Engineer: How does a minibinder hold on to a largely helical surface where leucines, alanines and aromatic rings lie among charged side chains? The target is a putative transcriptional regulator from Streptococcus, possibly just one domain of it.

The target sequence is MSNIDDIFEKPPTRIRELIIKSGKKLKEISKEADIPYGALSSYNQGIRTPKKENAIKLANYFGVSVPFLLGRDSIQDEKENTLKNLTEDAKVAYLHLVYLAQSSKNLNILNNEDIQKLQSIHEEKKKTLDKLKDLQNCLFKLEAEEETLQDKFKVQTTEIFNKISNEKGEIELSLHDLKQLLNK

The starting binder is SKEKYKKKAEKLLKILESGKPISLPKLEIIIGYAFYIAERIGVDEEMQKQIQELIDVYIEYMKNIEKMDPELFKKMIKLSIKILKRILEKINQ

Computed backbone of the complex, before any changes:
Amino acid sequence: MSNIDDIFEKPPTRIRELIIKSGKKLKEISKEADIPYGALSSYNQGIRTPKKENAIKLANYFGVSVPFLLGRDSIQDEKENTLKNLTEDAKVAYLHLVYLAQSSKNLNILNNEDIQKLQSIHEEKKKTLDKLKDLQNCLFKLEAEEETLQDKFKVQTTEIFNKISNEKGEIELSLHDLKQLLNK
Amino acid sequence: SKEKYKKKAEKLLKILESGKPISLPKLEIIIGYAFYIAERIGVDEEMQKQIQELIDVYIEYMKNIEKMDPELFKKMIKLSIKILKRILEKINQ
Repeated sequence: MSNIDDIFEKPPTRIRELIIKSGKKLKEISKEADIPYGALSSYNQGIRTPKKENAIKLANYFGVSVPFLLGRDSIQDEKENTLKNLTEDAKVAYLHLVYLAQSSKNLNILNNEDIQKLQSIHEEKKKTLDKLKDLQNCLFKLEAEEETLQDKFKVQTTEIFNKISNEKGEIELSLHDLKQLLNK
Repeated sequence: SKEKYKKKAEKLLKILESGKPISLPKLEIIIGYAFYIAERIGVDEEMQKQIQELIDVYIEYMKNIEKMDPELFKKMIKLSIKILKRILEKINQ
């Protein structure tokens, strides 16, 4: 149940601040967001609060939620809501910035547990990729060694075969000579 | 590979130069990607100064985040563009 004072005084919207931050003129925003100029001007002055349709148009235009636009959510709430719907790579990119800023100036933007988790995930992904690269290099080296040995065996086999063939006619290997050849 | 970093940097730069409004969380993600790419391709002295200046502006903005300071926010965008352009110059060398 809301307090009677809450009913008589609505919190200010963020619309003026968002317009100023955009650097755009009211005529440009009116055209681009499809909102009548007079309505937009009254929102900018704080005289009126947009109803649902125009609130949605402005929120989409500025890339924020309707509750944030209307001043009902904090900046921190808006960030948390935005972040939880991102890919893990985008979350890690965000926390990379926060980590550097916090390390440089003792800024406490996020709690340490969340920062450490995302840093740990990023580091583990890098380590895994490095291990994959190392394994690929090892496999390549083993394949090269195998190929070298196969070529050596091919040459040796060809030399043995040529020796036998060049003793024309009767190639009669004694059991002893054959044993010596096979035991090499 | 450098080609994937080039494509990512070009995409981020296009977003920043589009002239469309950008939210703080989206700008923070773009800055994080830019710093990651810079670290992977190699940071020179000029880029280090730009990165440090952007970090300093970001910290100042966040200390007074409720103001939503439009001049600091614009400066973050300008510095991000500057860093991304320097990244692309180094990749294209």

Analyst: It has to cover nonpolar surface while leaving charges with water or a partner. Every structure and effect here is computed by comparing predicted interfaces, and none is measured.

Engineer: What happens to the binder with E to F at position 28 and R to W at position 40, both in helix 2?

Analyst: That variant is expected to be a weaker binder than the start, and it has no reliable placement. In the start, E28 forms a salt bridge with target K79 and lies against Y94 and L97, while binder R40 has no steady contact. Losing the charge pair is a plausible cause, but the tryptophan may contribute.

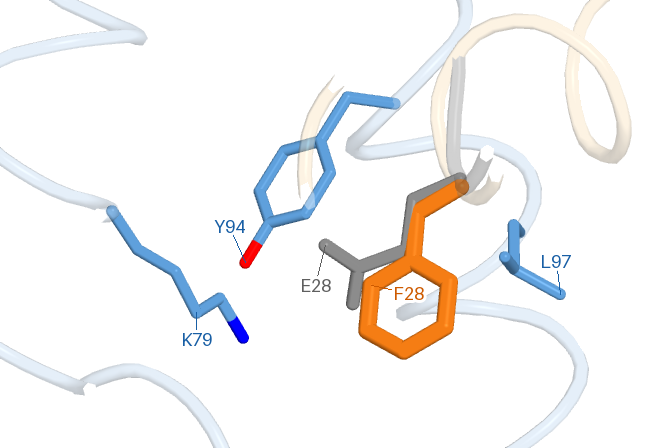
E to F at position 28 on the earlier pose, with the old side chain gray, the new one orange and target K79, Y94 and L97 blue. Each close-up shows one of several predicted models, with close polar atoms joined by dashes; only those that persist from model to model count as bonds in the text.

Engineer: And F to M at position 35, with D to H at position 56?

Analyst: A weaker binder is expected here too. F35, in helix 2, rests on target L100, whereas D56, in helix 3, has no consistent partner. Flexible methionine may cover leucine less well than a ring does, but the variant's placement is uncertain and neither replacement is isolated.

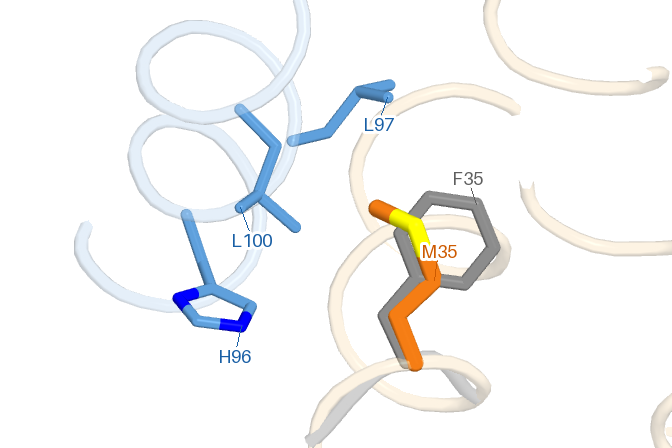
F to M at position 35 on the earlier pose, with target H96, L97 and L100.

Engineer: What about Y to F at position 36, with D to P at position 56?

Analyst: This is also expected to be a weaker binder, with no dependable docking. Y36, in helix 2, only grazes target H96 in the start. Proline could disrupt helix 3, though the loss of tyrosine's hydroxyl cannot be excluded as a cause.

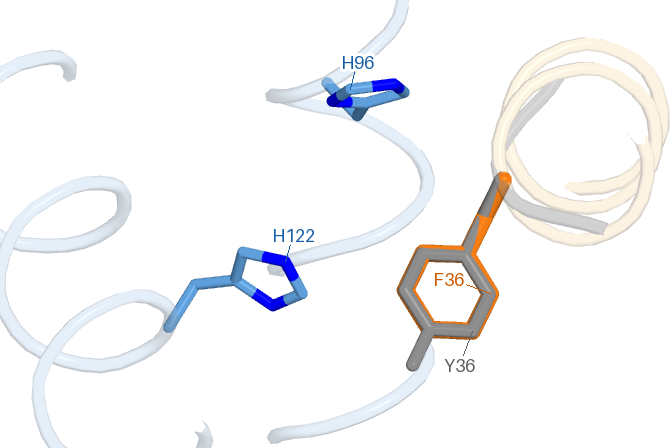
Y to F at position 36 on the earlier pose, with target H96 and H122.

Engineer: Within helix 3, how do Q to N at position 52 and I to E at position 59 fare?

Analyst: Predicted binding is about the same. Q52 brushes target S104, while N52 settles against K105. I59 sits on target A101, but E59 only skims A101 and K105. The pose shifts and binder P21, Y33 and Y36 gain contacts, so gains may offset losses.

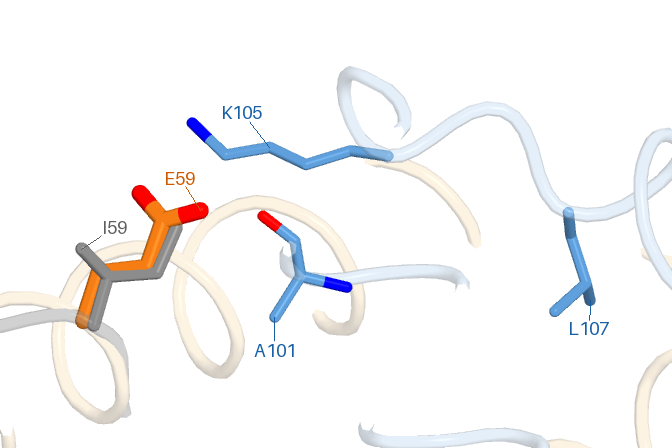
I to E at position 59, with target A101, K105 and L107.

Engineer: What does P to Q at position 21, in a loop, do?

Analyst: It is expected to be a comparable binder. Proline's ring lies against target Y61 and F62, and glutamine keeps no steady contact. In the shifted pose, binder P25 reaches target I115 and Q119, which may compensate.

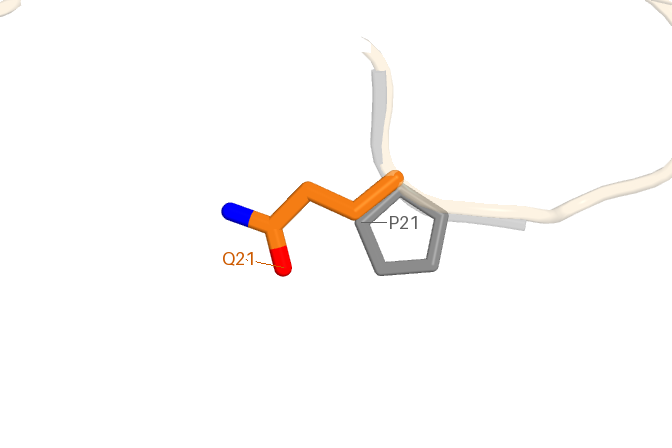
P to Q at position 21, with the old binder overlaid on the new pose.

Engineer: And I to H at position 59 alone?

Analyst: Expected binding is again essentially unchanged. Histidine keeps the contact with target A101 and hydrogen bonds to its backbone, while a shift brings binder P21 against target S22. This position seems to tolerate polar side chains.

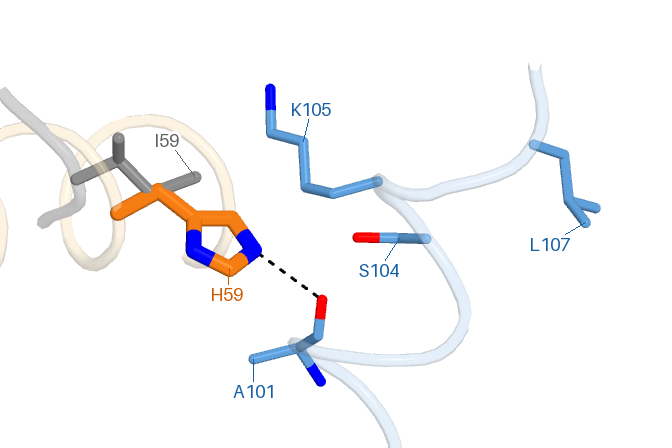
I to H at position 59, with target A101, S104, K105 and L107.

Engineer: How about P to F at position 25, with Q to K at position 52?

Analyst: The pair is expected to give a weaker binder, and its placement is unresolved. P25, in helix 2, fits against target K79 and T82, where phenylalanine may be too bulky. Alternatively, lysine in place of Q52, near target S104, might repel target K105.

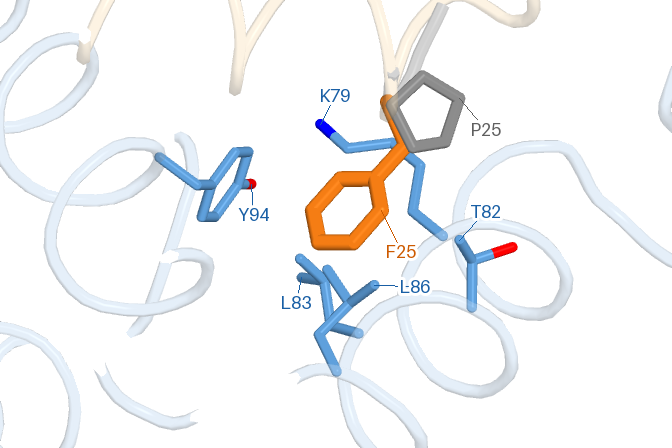
P to F at position 25 on the earlier pose, with target K79, T82, L83, L86 and Y94.

Engineer: What follows from Y to T at position 33, in helix 2?

Analyst: Neither a stronger nor a weaker binder is expected. Y33 lies on target A93, whereas T33 meets target F8 in a shifted pose. Binder Y5 and I29 also pick up target I7 and L100, respectively, so threonine may not be doing tyrosine's job.

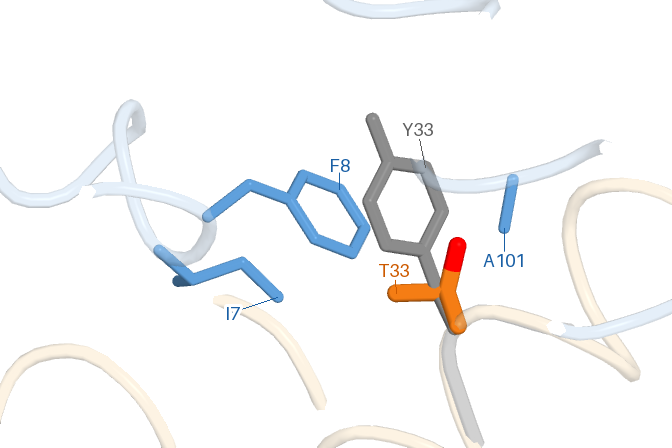
Y to T at position 33, overlaid on the new pose with target I7, F8 and A101.

Engineer: And M to G at position 68, in a loop?

Analyst: That is expected to be a weaker binder, with no trustworthy pose. Methionine stretches across target E17, L18 and K21, where even the charged residues offer nonpolar stems. Glycine probably gives up that coverage and loosens the loop.

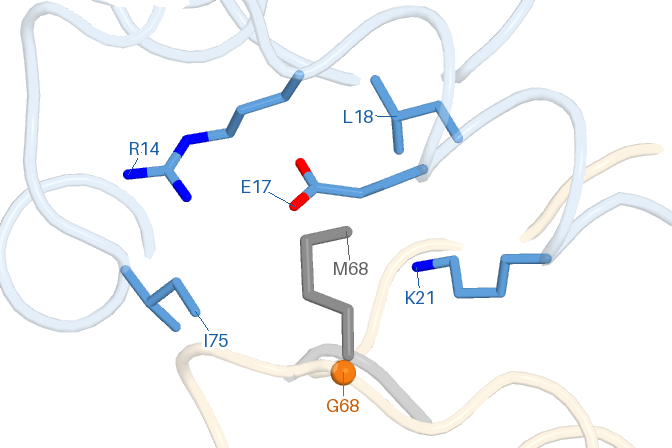
M to G at position 68 on the earlier pose, with target E17, L18 and K21.

Engineer: What of Q to T at position 52, with I to W at position 65?

Analyst: The prediction is a weaker binder that cannot be placed reliably, so the start remains the current lead. Loop residue I65 meets target I75, a fit that tryptophan may crowd. Q52 has little contact to lose, but threonine suits helices less well, so either replacement could matter.

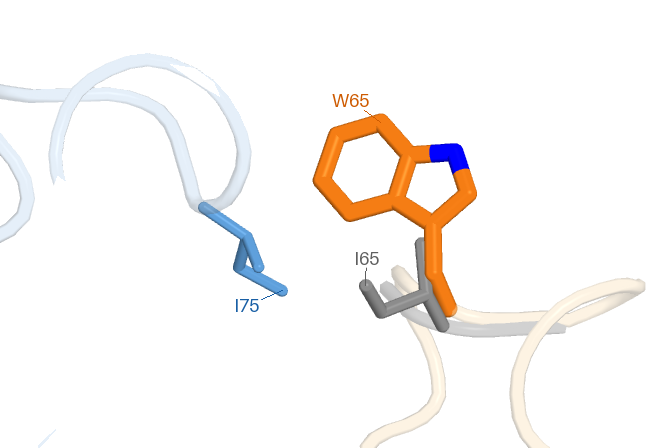
I to W at position 65 on the earlier pose, with target I75.

Engineer: How do I to V at position 29 and M to Q at position 62 compare?

Analyst: This variant is expected to be a far stronger binder and becomes the current lead. V29, in helix 2, touches target L86 and A90 as isoleucine does, and Q62, in helix 3, only grazes target K79, like methionine. The pose shifts, bringing binder P21 against target S22 and K24, and binder E66 against target I75. Better overall seating may explain the gain, but neither replacement can take the credit alone.

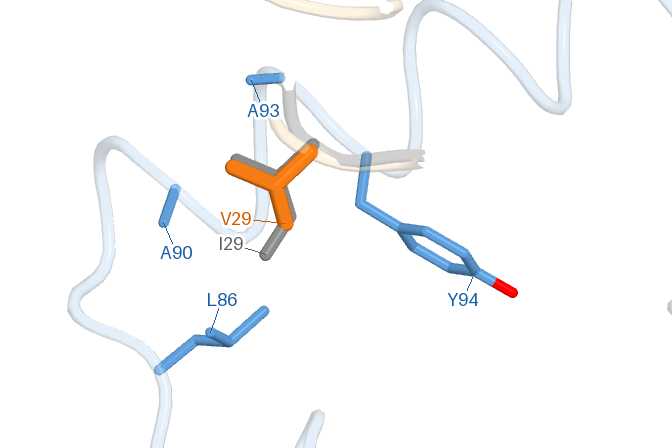
I to V at position 29, with target L86, A90, A93 and Y94.

Engineer: Carrying both forward, what about Y to P at position 36 and F to L at position 73?

Analyst: A far weaker binder than the current lead is expected. Y36 touches target K126 in the lead, while P36 meets target I7, F8 and V98 in a different pose. F73, in helix 4, rests on target K21, a contact leucine loses. That loss, a proline distorting helix 2, or both could be responsible.

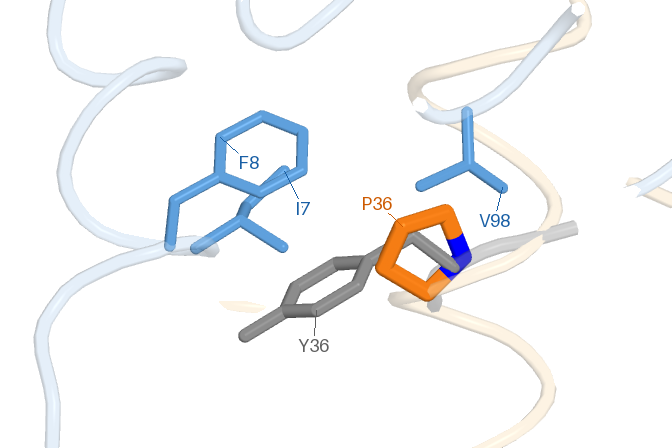
Y to P at position 36, overlaid on the new pose with target I7, F8 and V98.

Engineer: And F to V at position 73 by itself?

Analyst: It is expected to be a far weaker binder. Valine has no steady contact with target K21, and binder P21, E66 and M68 lose target K24, I75 and E17, respectively. The large ring probably covers lysine's hydrocarbon stem and steadies the surrounding interface.

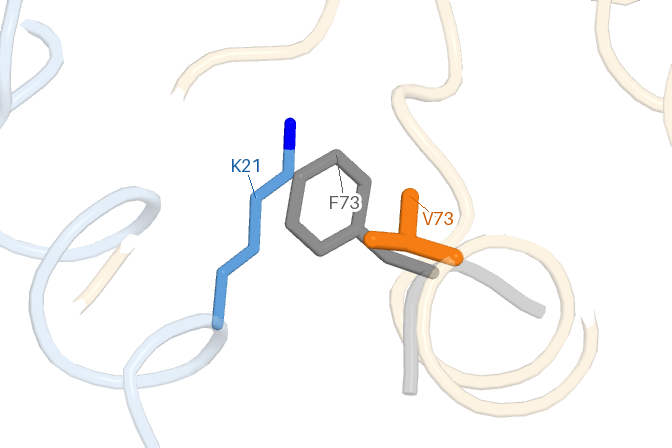
F to V at position 73, with target K21.

Engineer: What does I to S at position 55, in helix 3, give?

Analyst: Again the expectation is a far weaker binder. In the current lead, I55 nestles against target L100 and A101, while the serine variant has no settled placement. A small polar side chain presumably leaves that nonpolar patch poorly covered.

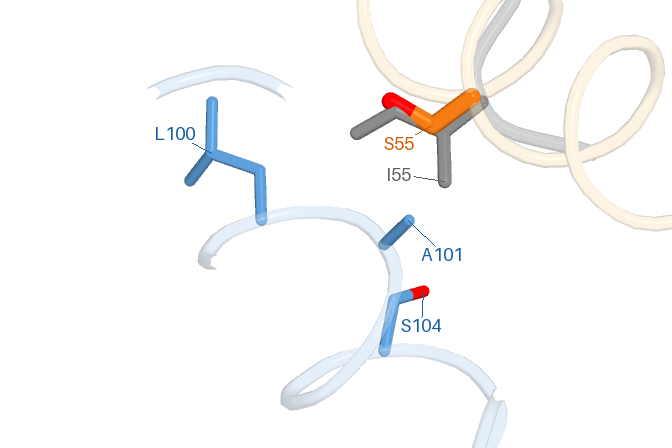
I to S at position 55 on the earlier pose, with target L100, A101 and S104.

Engineer: How about S to P at position 23, in a loop?

Analyst: This one is expected to be a stronger binder and becomes the current lead. Serine only brushes target F62 and G63, whereas proline sits against G63. Glycine leaves its backbone accessible to the ring, and proline may also stiffen the binder's loop in a suitable shape.

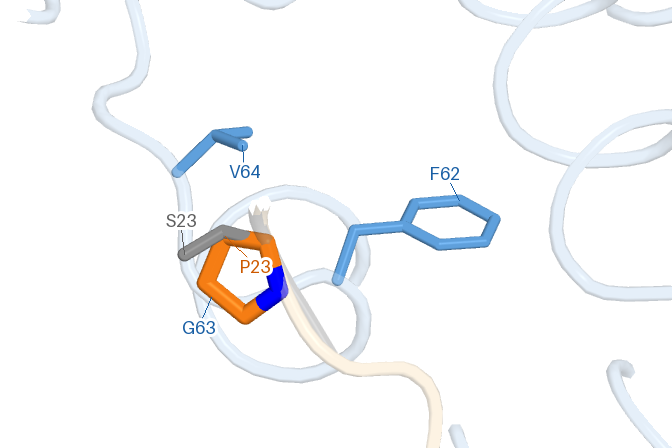
S to P at position 23, with target F62, G63 and V64.

Engineer: On that lead, what about P to F at position 21 and P to E at position 70?

Analyst: The variant is expected to be a far weaker binder. P21 contacts target S22, K24, Y61 and F62; phenylalanine keeps S22 and F62 but trades the others for L18 and K21. Binder M68 loses target L18, perhaps displaced by the new ring. In helix 4, E70 touches target I20 as proline does, but it could still share the blame.

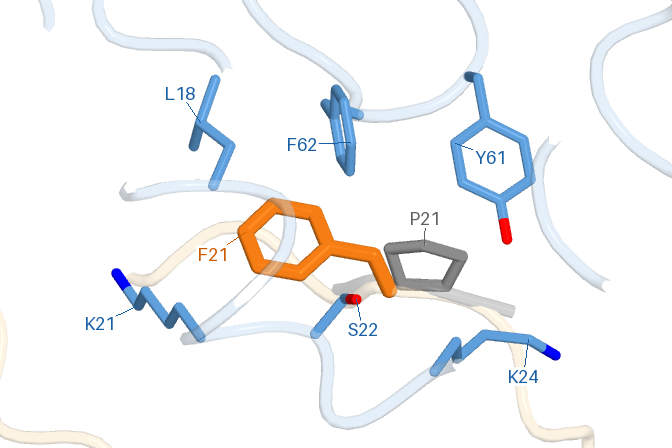
P to F at position 21, with target L18, K21, S22, K24, Y61 and F62.

Engineer: Which design ranks highest overall?

Analyst: The one with S to P at position 23, I to V at position 29 and M to Q at position 62, which is expected to be a far stronger binder than the start.

Its sequence is SKEKYKKKAEKLLKILESGKPIPLPKLEVIIGYAFYIAERIGVDEEMQKQIQELIDVYIEYQKNIEKMDPELFKKMIKLSIKILKRILEKINQ

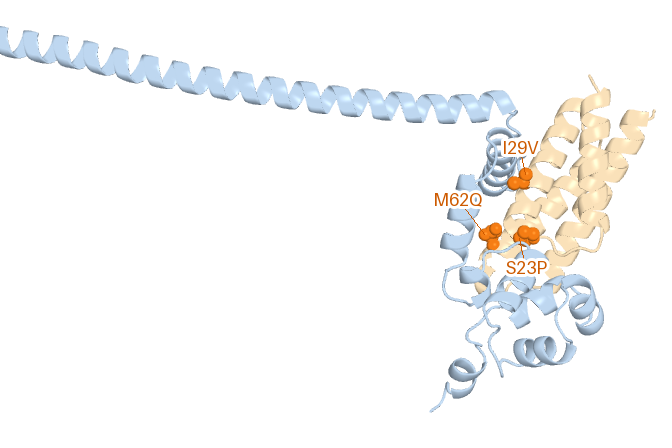
The whole final complex, with the target pale blue, the binder pale orange and side chains that differ from the start as orange spheres.

Engineer: So what does this target want from a binder?

Analyst: The predictions favor nonpolar coverage of the target from L86 to A101, supplied by binder V29, I31, Y33, F35 and Y58, with isoleucine preferred to serine at position 55. Polar links accompany it, from binder E28 to target K79, Y33 to target D89, E39 to target H96 and the G19 backbone to target K24. Valine at 29 and glutamine at 62 are supported only as a pair, while position 59 appears tolerant.

On the other patch, they favor compact prolines at binder positions 21 and 23 against target Y61 to G63, although glutamine at 21 is tolerated in the starting design. They also favor a long nonpolar side chain at 68 and an aromatic ring at 73, both against target K21, and they disfavor shrinking either. Less certainly, because those replacements come in pairs, they argue against bulky aromatics at binder positions 21, 25, 28 and 65, and against prolines at helical positions 36 and 56.